The surface we are looking at is made almost entirely of helices, with hydrophobic side chains lying among lysines and glutamates. It belongs to L-dopachrome isomerase from Spiruromorpha, and the binder that covers it is a nanobody. Every structure and outcome here comes from a computed prediction of the interface, with no affinity ever measured.

Here is the target: MPLITLASNVLASGFPTDFSVQFTKLMAELLGKPISRITLLVTPSAQLSRGATQDPTCLIVIKSIGSFSADKNIKYSGSISEFIKKTLNIDPAYCIIHFLDLNPEDIGCNGTTMKELMKK

And here is the starting nanobody: EVQLVESGGGVVQPGRSLRLSCAASGFDIKFSTLHWVRQAPGKGLEWIGNILYGGITDYNPSLKSLVTISRDDSTNTLYLQMNSLRAEDTAIYYCARGGIDYESLEFPYWGKGTLVTVSS

Residues are numbered sequentially along each chain, without an antibody scheme. At the start, the binder's CDR1 hydrogen bonds to target E29 through S32 and T33. CDR2 lays L52, Y53 and I56 against the helices and pairs D58 with target K75. In CDR3, I100 rests on the target, while R97 and D101 form salt bridges with target E29 and K72, respectively. Each mutant is made from, and compared with, the best design so far, which we call the reference.

We begin with Y to N at position 53 and I to L at position 100. Predicted affinity decreases sharply. In the reference, binder Y53 lies against target L26, E82 and F83, and its backbone hydrogen bonds to target S79. Binder I100 meets target L30, K72, K75 and Y76, and shares a backbone hydrogen bond with L30. The mutant cannot be placed reliably on the target. Losing the aromatic ring is a plausible cause, but leucine also branches differently from isoleucine, and we cannot separate the effects.

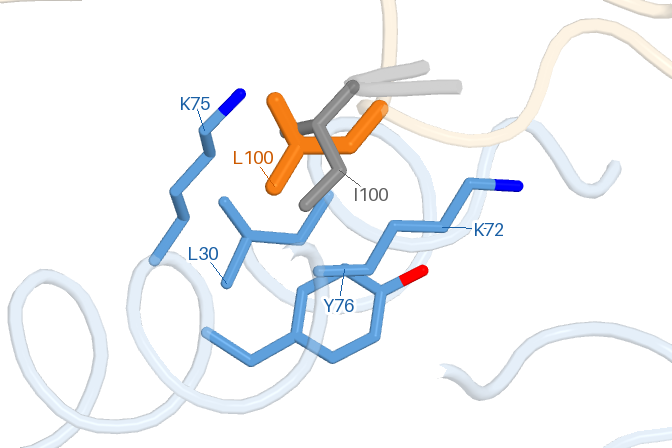
I to L at position 100, with the old side chain gray, the new one orange, and target L30, K72, K75 and Y76 blue. Throughout, dashed lines are the polar contacts of just the one model drawn; some don't hold up in repeat predictions, and the text doesn't count them.

Next, I to Q at position 56 is predicted to impair binding severely. This CDR2 isoleucine covers target G78 and S79, and with glutamine no dependable binding geometry emerges. Such small target residues leave a shallow patch on the helix, which probably suits a hydrocarbon better than an amide in need of hydrogen bond partners.

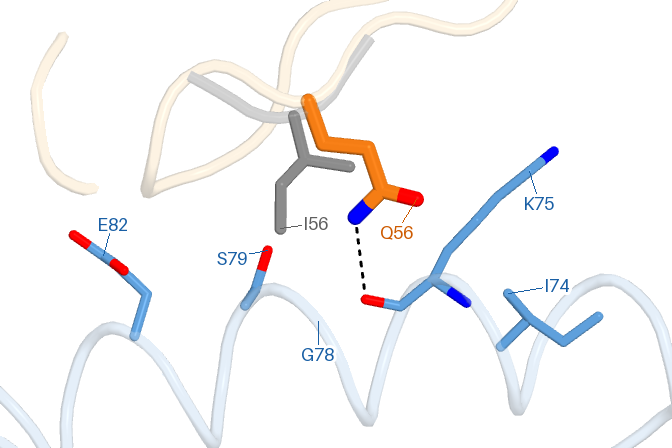
I to Q at position 56, beside target I74, K75, G78, S79 and E82.

Now take S to G at position 32 together with I to V at position 100. Predicted affinity increases. Glycine gives up the serine's hydrogen bond and only grazes target E29. Valine, a carbon smaller than isoleucine, keeps the same packing partners and the backbone bond to target L30. Meanwhile, binder F31 gains contact with target Q22. Perhaps the smaller residues let the loops settle more comfortably, though neither can take the credit alone. We carry both forward.

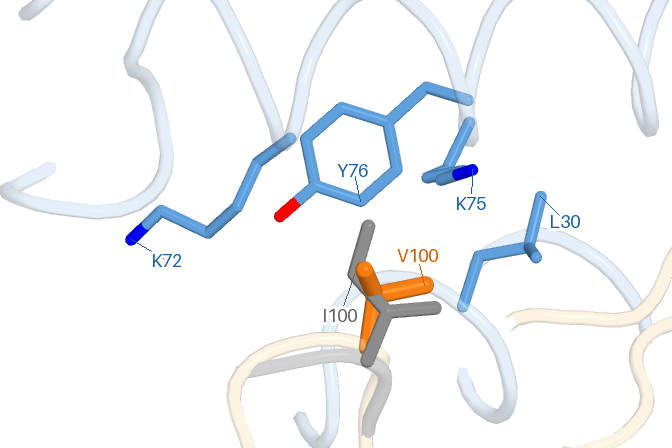
I to V at position 100, among target L30, K72, K75 and Y76.

With Y to E at position 53, predicted affinity decreases steeply. The tyrosine's packing on target L26, E82 and F83 gives way to a complex too uncertain to interpret. Glutamate probably covers the hydrophobic residues poorly, and it would bring a negative charge close to target E82.

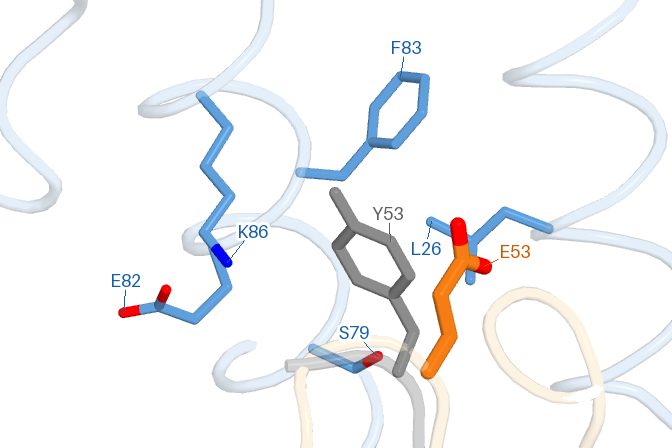
Y to E at position 53, laid onto the reference pose near target L26, S79, E82, F83 and K86.

The next mutant combines T to E at position 33 with V to K at position 100, and is predicted to impair binding greatly. In the reference, binder T33 hydrogen bonds to the backbone of target E29, and binder V100 sits among target L30, K72, K75 and Y76. No trustworthy arrangement is found for the mutant. Each substitution would put a longer side chain near a like charge, so either could be responsible.

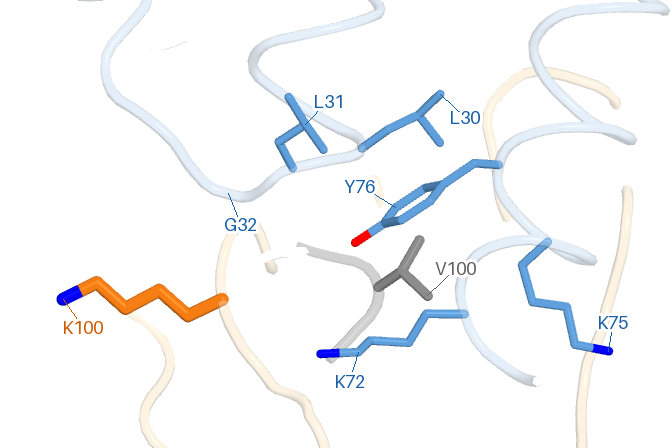
V to K at position 100, laid onto the reference pose with target L30, L31, G32, K72, K75 and Y76.

What about R to H at position 97 with D to Q at position 101? Predicted affinity decreases by a wide margin. The salt bridges to target E29 and K72 both become hydrogen bonds, although the glutamine still leans on K72. Binder F31 also loses target Q22, and binder V100 loses target K75. This suggests that largely neutral partners cannot replace the charged pair, though we cannot say which substitution matters more.

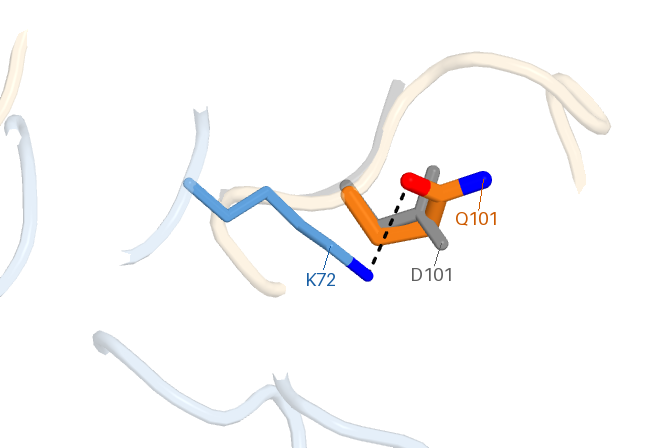
D to Q at position 101, next to target K72.

For D to E at position 101, predicted affinity is essentially unchanged. Glutamate keeps the negative charge and still rests against target K72, but the salt bridge is gone. That particular bridge therefore seems dispensable, at least while the charge remains. The reference keeps its aspartate.

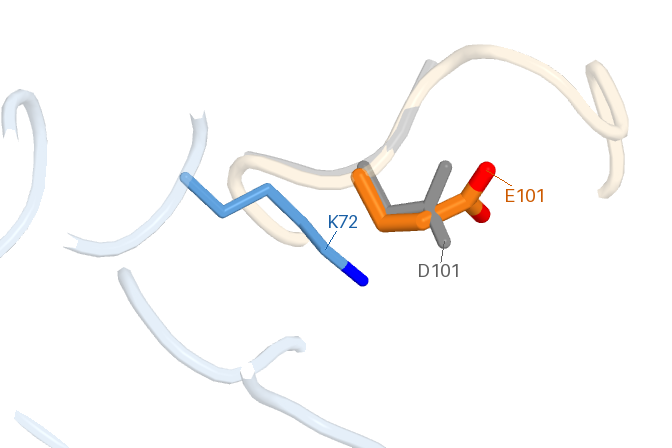
D to E at position 101, next to target K72.

Further along CDR3, Y to H at position 102 and E to N at position 106 are together predicted to improve binding. Neither position has a lasting contact with the target, before or after, so the contacts do not explain the gain. An effect on loop shape or overall charge is possible. Both substitutions join the reference.

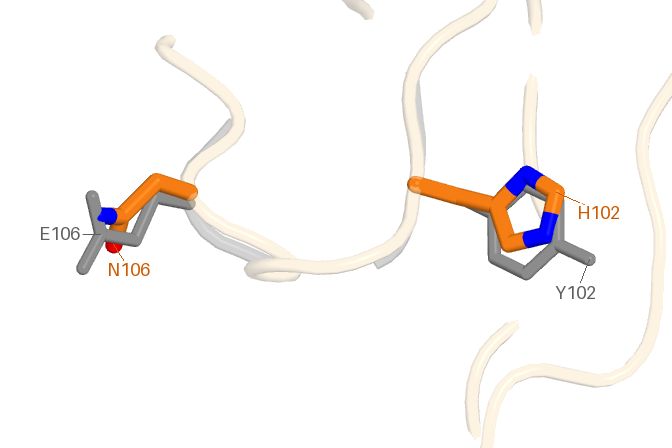
Y to H at position 102 and E to N at position 106, with no target residue near enough to draw.

Now we pair Y to H at position 53 with G to D at position 98. Predicted affinity decreases drastically, and the mutant has no well-defined position on the target. Histidine offers a smaller, more polar ring to target L26, E82 and F83. Binder G98, in CDR3, only brushes target E29 and G32, and an aspartate there would add bulk and negative charge near that glutamate. Either substitution might do the damage.

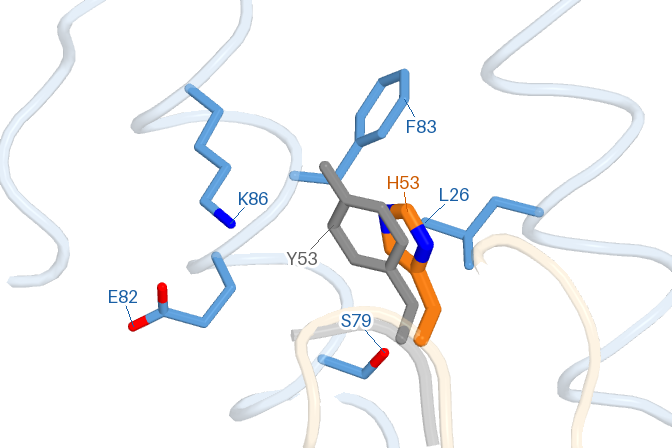
Y to H at position 53, laid onto the reference pose by target L26, S79, E82, F83 and K86.

Over in CDR1, F to Y at position 31 with T to N at position 33 is predicted to impair binding strongly. Binder F31 lies on target L26 and F83, whereas the tyrosine merely skims target E29. The asparagine hydrogen bonds to target E29 and presses on both E29 and L30, yet binder L52 loses its contact with target L30 and S79. The new interactions apparently fail to repay the lost packing, although neither substitution is tested alone.

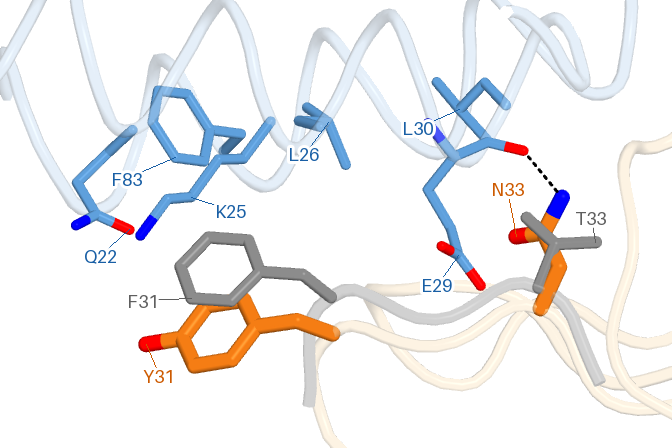
F to Y at position 31 and T to N at position 33, with target Q22, K25, L26, E29, L30 and F83.

I to L at position 56 leaves predicted affinity about where it is. Leucine covers target G78 and S79 just as isoleucine does. Set beside the glutamine mutant, this suggests that hydrophobic character matters here more than the exact branching. Isoleucine stays in the reference.

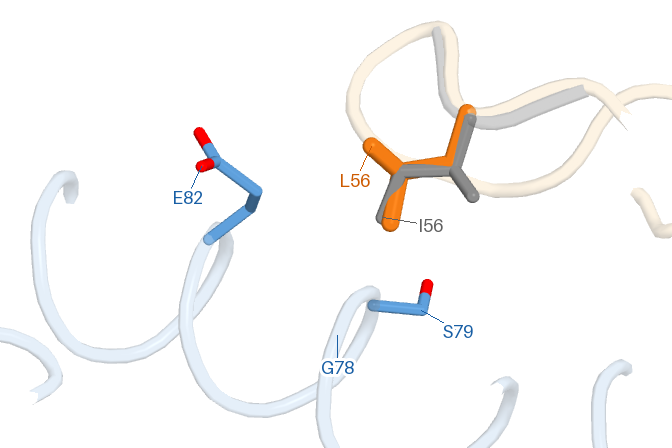
I to L at position 56, over target G78, S79 and E82.

Then comes I to F at position 29, and predicted affinity increases. Neither side chain at this CDR1 position makes persistent contact with the target, but the neighboring binder residue D28 gains a salt bridge with target K25. The effect looks indirect: the larger ring may alter how the loop packs, and so how it presents D28. The reference now includes F29.

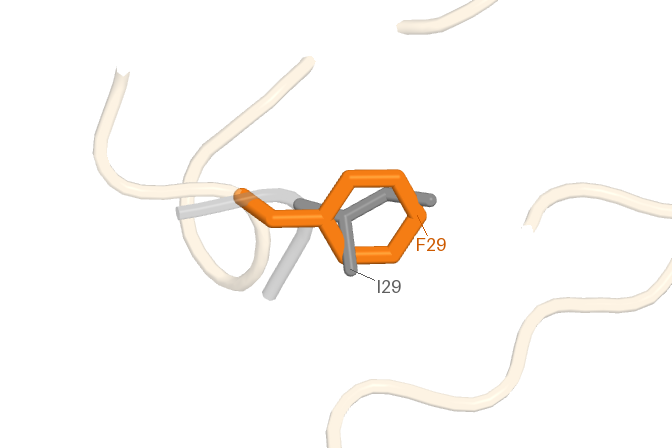
I to F at position 29, with no target residue close enough to show.

Y to F at position 53 makes no appreciable difference to predicted binding. Phenylalanine preserves the packing on target L26, E82 and F83, along with the backbone hydrogen bond to target S79. So the hydroxyl appears optional. A need for a large hydrophobic ring would also fit the asparagine, glutamate and histidine mutants, although only glutamate is tested alone. We keep the tyrosine.

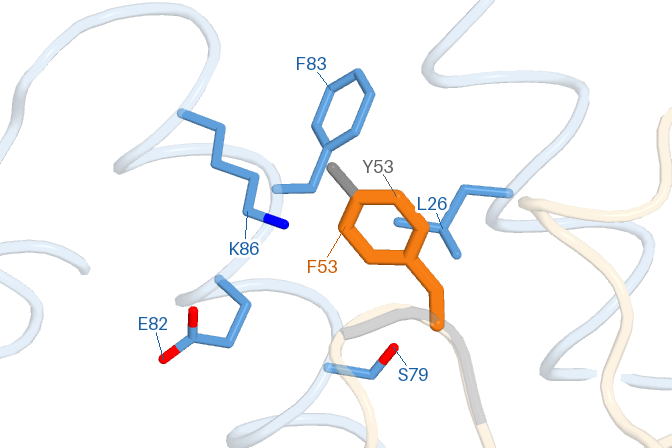
Y to F at position 53, facing target L26, S79, E82, F83 and K86.

Consider F to P at position 31, which brings a large decrease in predicted affinity. In the current reference, this phenylalanine spreads across target Q22, K25, L26 and F83. With proline, no convincing complex is predicted. Proline removes the aromatic surface and constrains the backbone, and both may contribute.

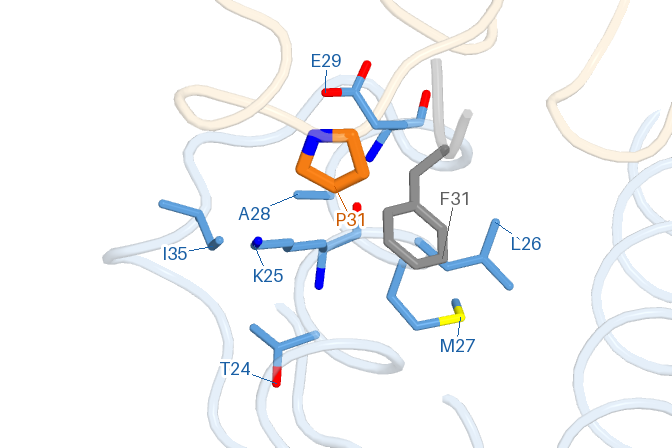
F to P at position 31, laid onto the reference pose with target T24, K25, L26, M27, A28, E29 and I35.

With T to V at position 33, predicted affinity holds roughly steady. Valine has a methyl in place of threonine's hydroxyl, and it exchanges the hydrogen bond to the backbone of target E29 for packing against target E29 and L30. The trade seems even, so compact shape may count for more than that bond. Threonine remains in the reference.

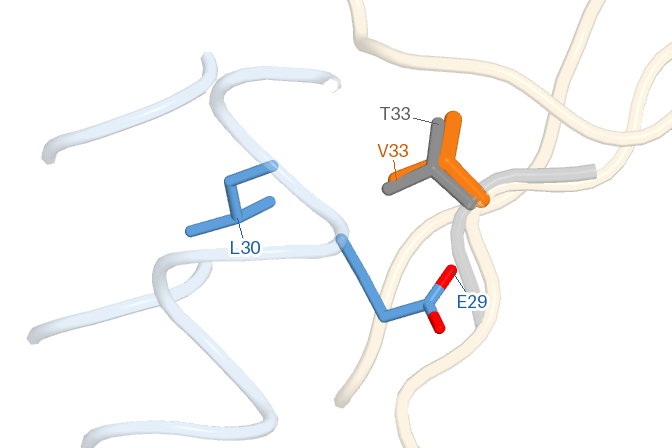
T to V at position 33, beside target E29 and L30.

Next door, G to R at position 32 is predicted to impair binding substantially. Where glycine hardly reaches target E29, arginine lies against it and forms a salt bridge. Binder T33 switches from bonding with the backbone of E29 to bonding through its own backbone, and binder I56 picks up target K75. However, target K25 loses both its salt bridge with binder D28 and its contact with binder F31. The bulky arginine seems to win a local interaction at the expense of the loop around it.

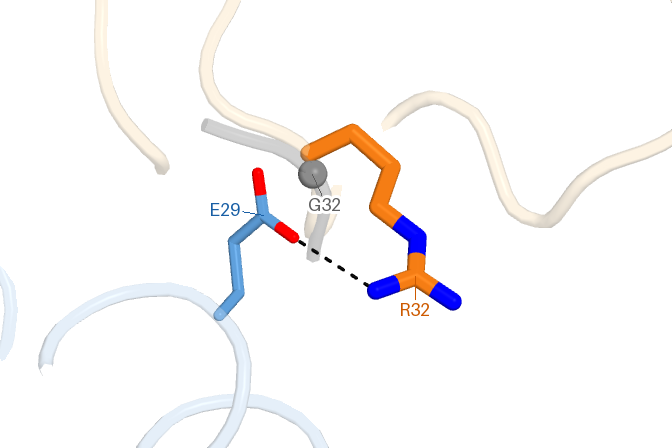
G to R at position 32, with target E29.

The best design overall therefore carries I to F at position 29, S to G at position 32, I to V at position 100, Y to H at position 102 and E to N at position 106. Its predicted affinity is far higher than that of the start, and its interface is modelled with confidence.

Here is its sequence: EVQLVESGGGVVQPGRSLRLSCAASGFDFKFGTLHWVRQAPGKGLEWIGNILYGGITDYNPSLKSLVTISRDDSTNTLYLQMNSLRAEDTAIYYCARGGVDHESLNFPYWGKGTLVTVSS

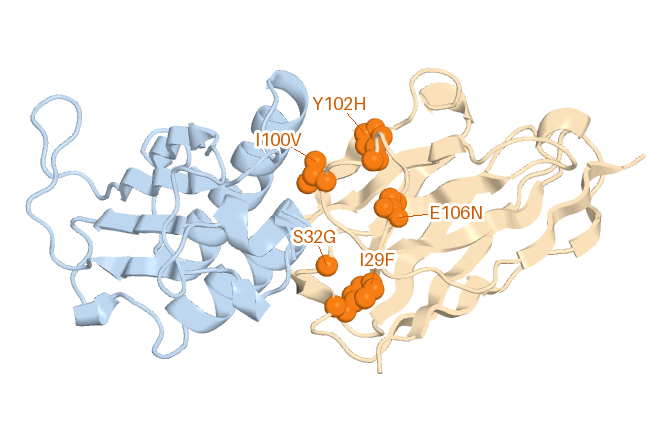
The whole final complex, with the target pale blue, the binder pale orange, and side chains that differ from the start as orange spheres.

So what does this target want? The predictions favor aromatic rings over target L26 and F83, with phenylalanine at binder position 31 and tyrosine or phenylalanine at 53. They favor aliphatic packing alongside: binder L52, isoleucine or leucine at 56, and a beta-branched residue at 100 whose backbone bonds to target L30. Near target E29 they favor compact binder residues, glycine at 32 and threonine or valine at 33. The best design also matches charges, pairing binder D28, D58 and D101 with target K25, K75 and K72, and binder R97 with target E29, although glutamate serves about as well at 101. Away from the contacts, the predictions prefer binder F29, and H102 together with N106.

They argue against glutamine at binder position 56, glutamate at 53, proline at 31, arginine at 32, and removing the charges at 97 and 101 together. And throughout, they favor judging a new contact by what happens to the rest of the interface.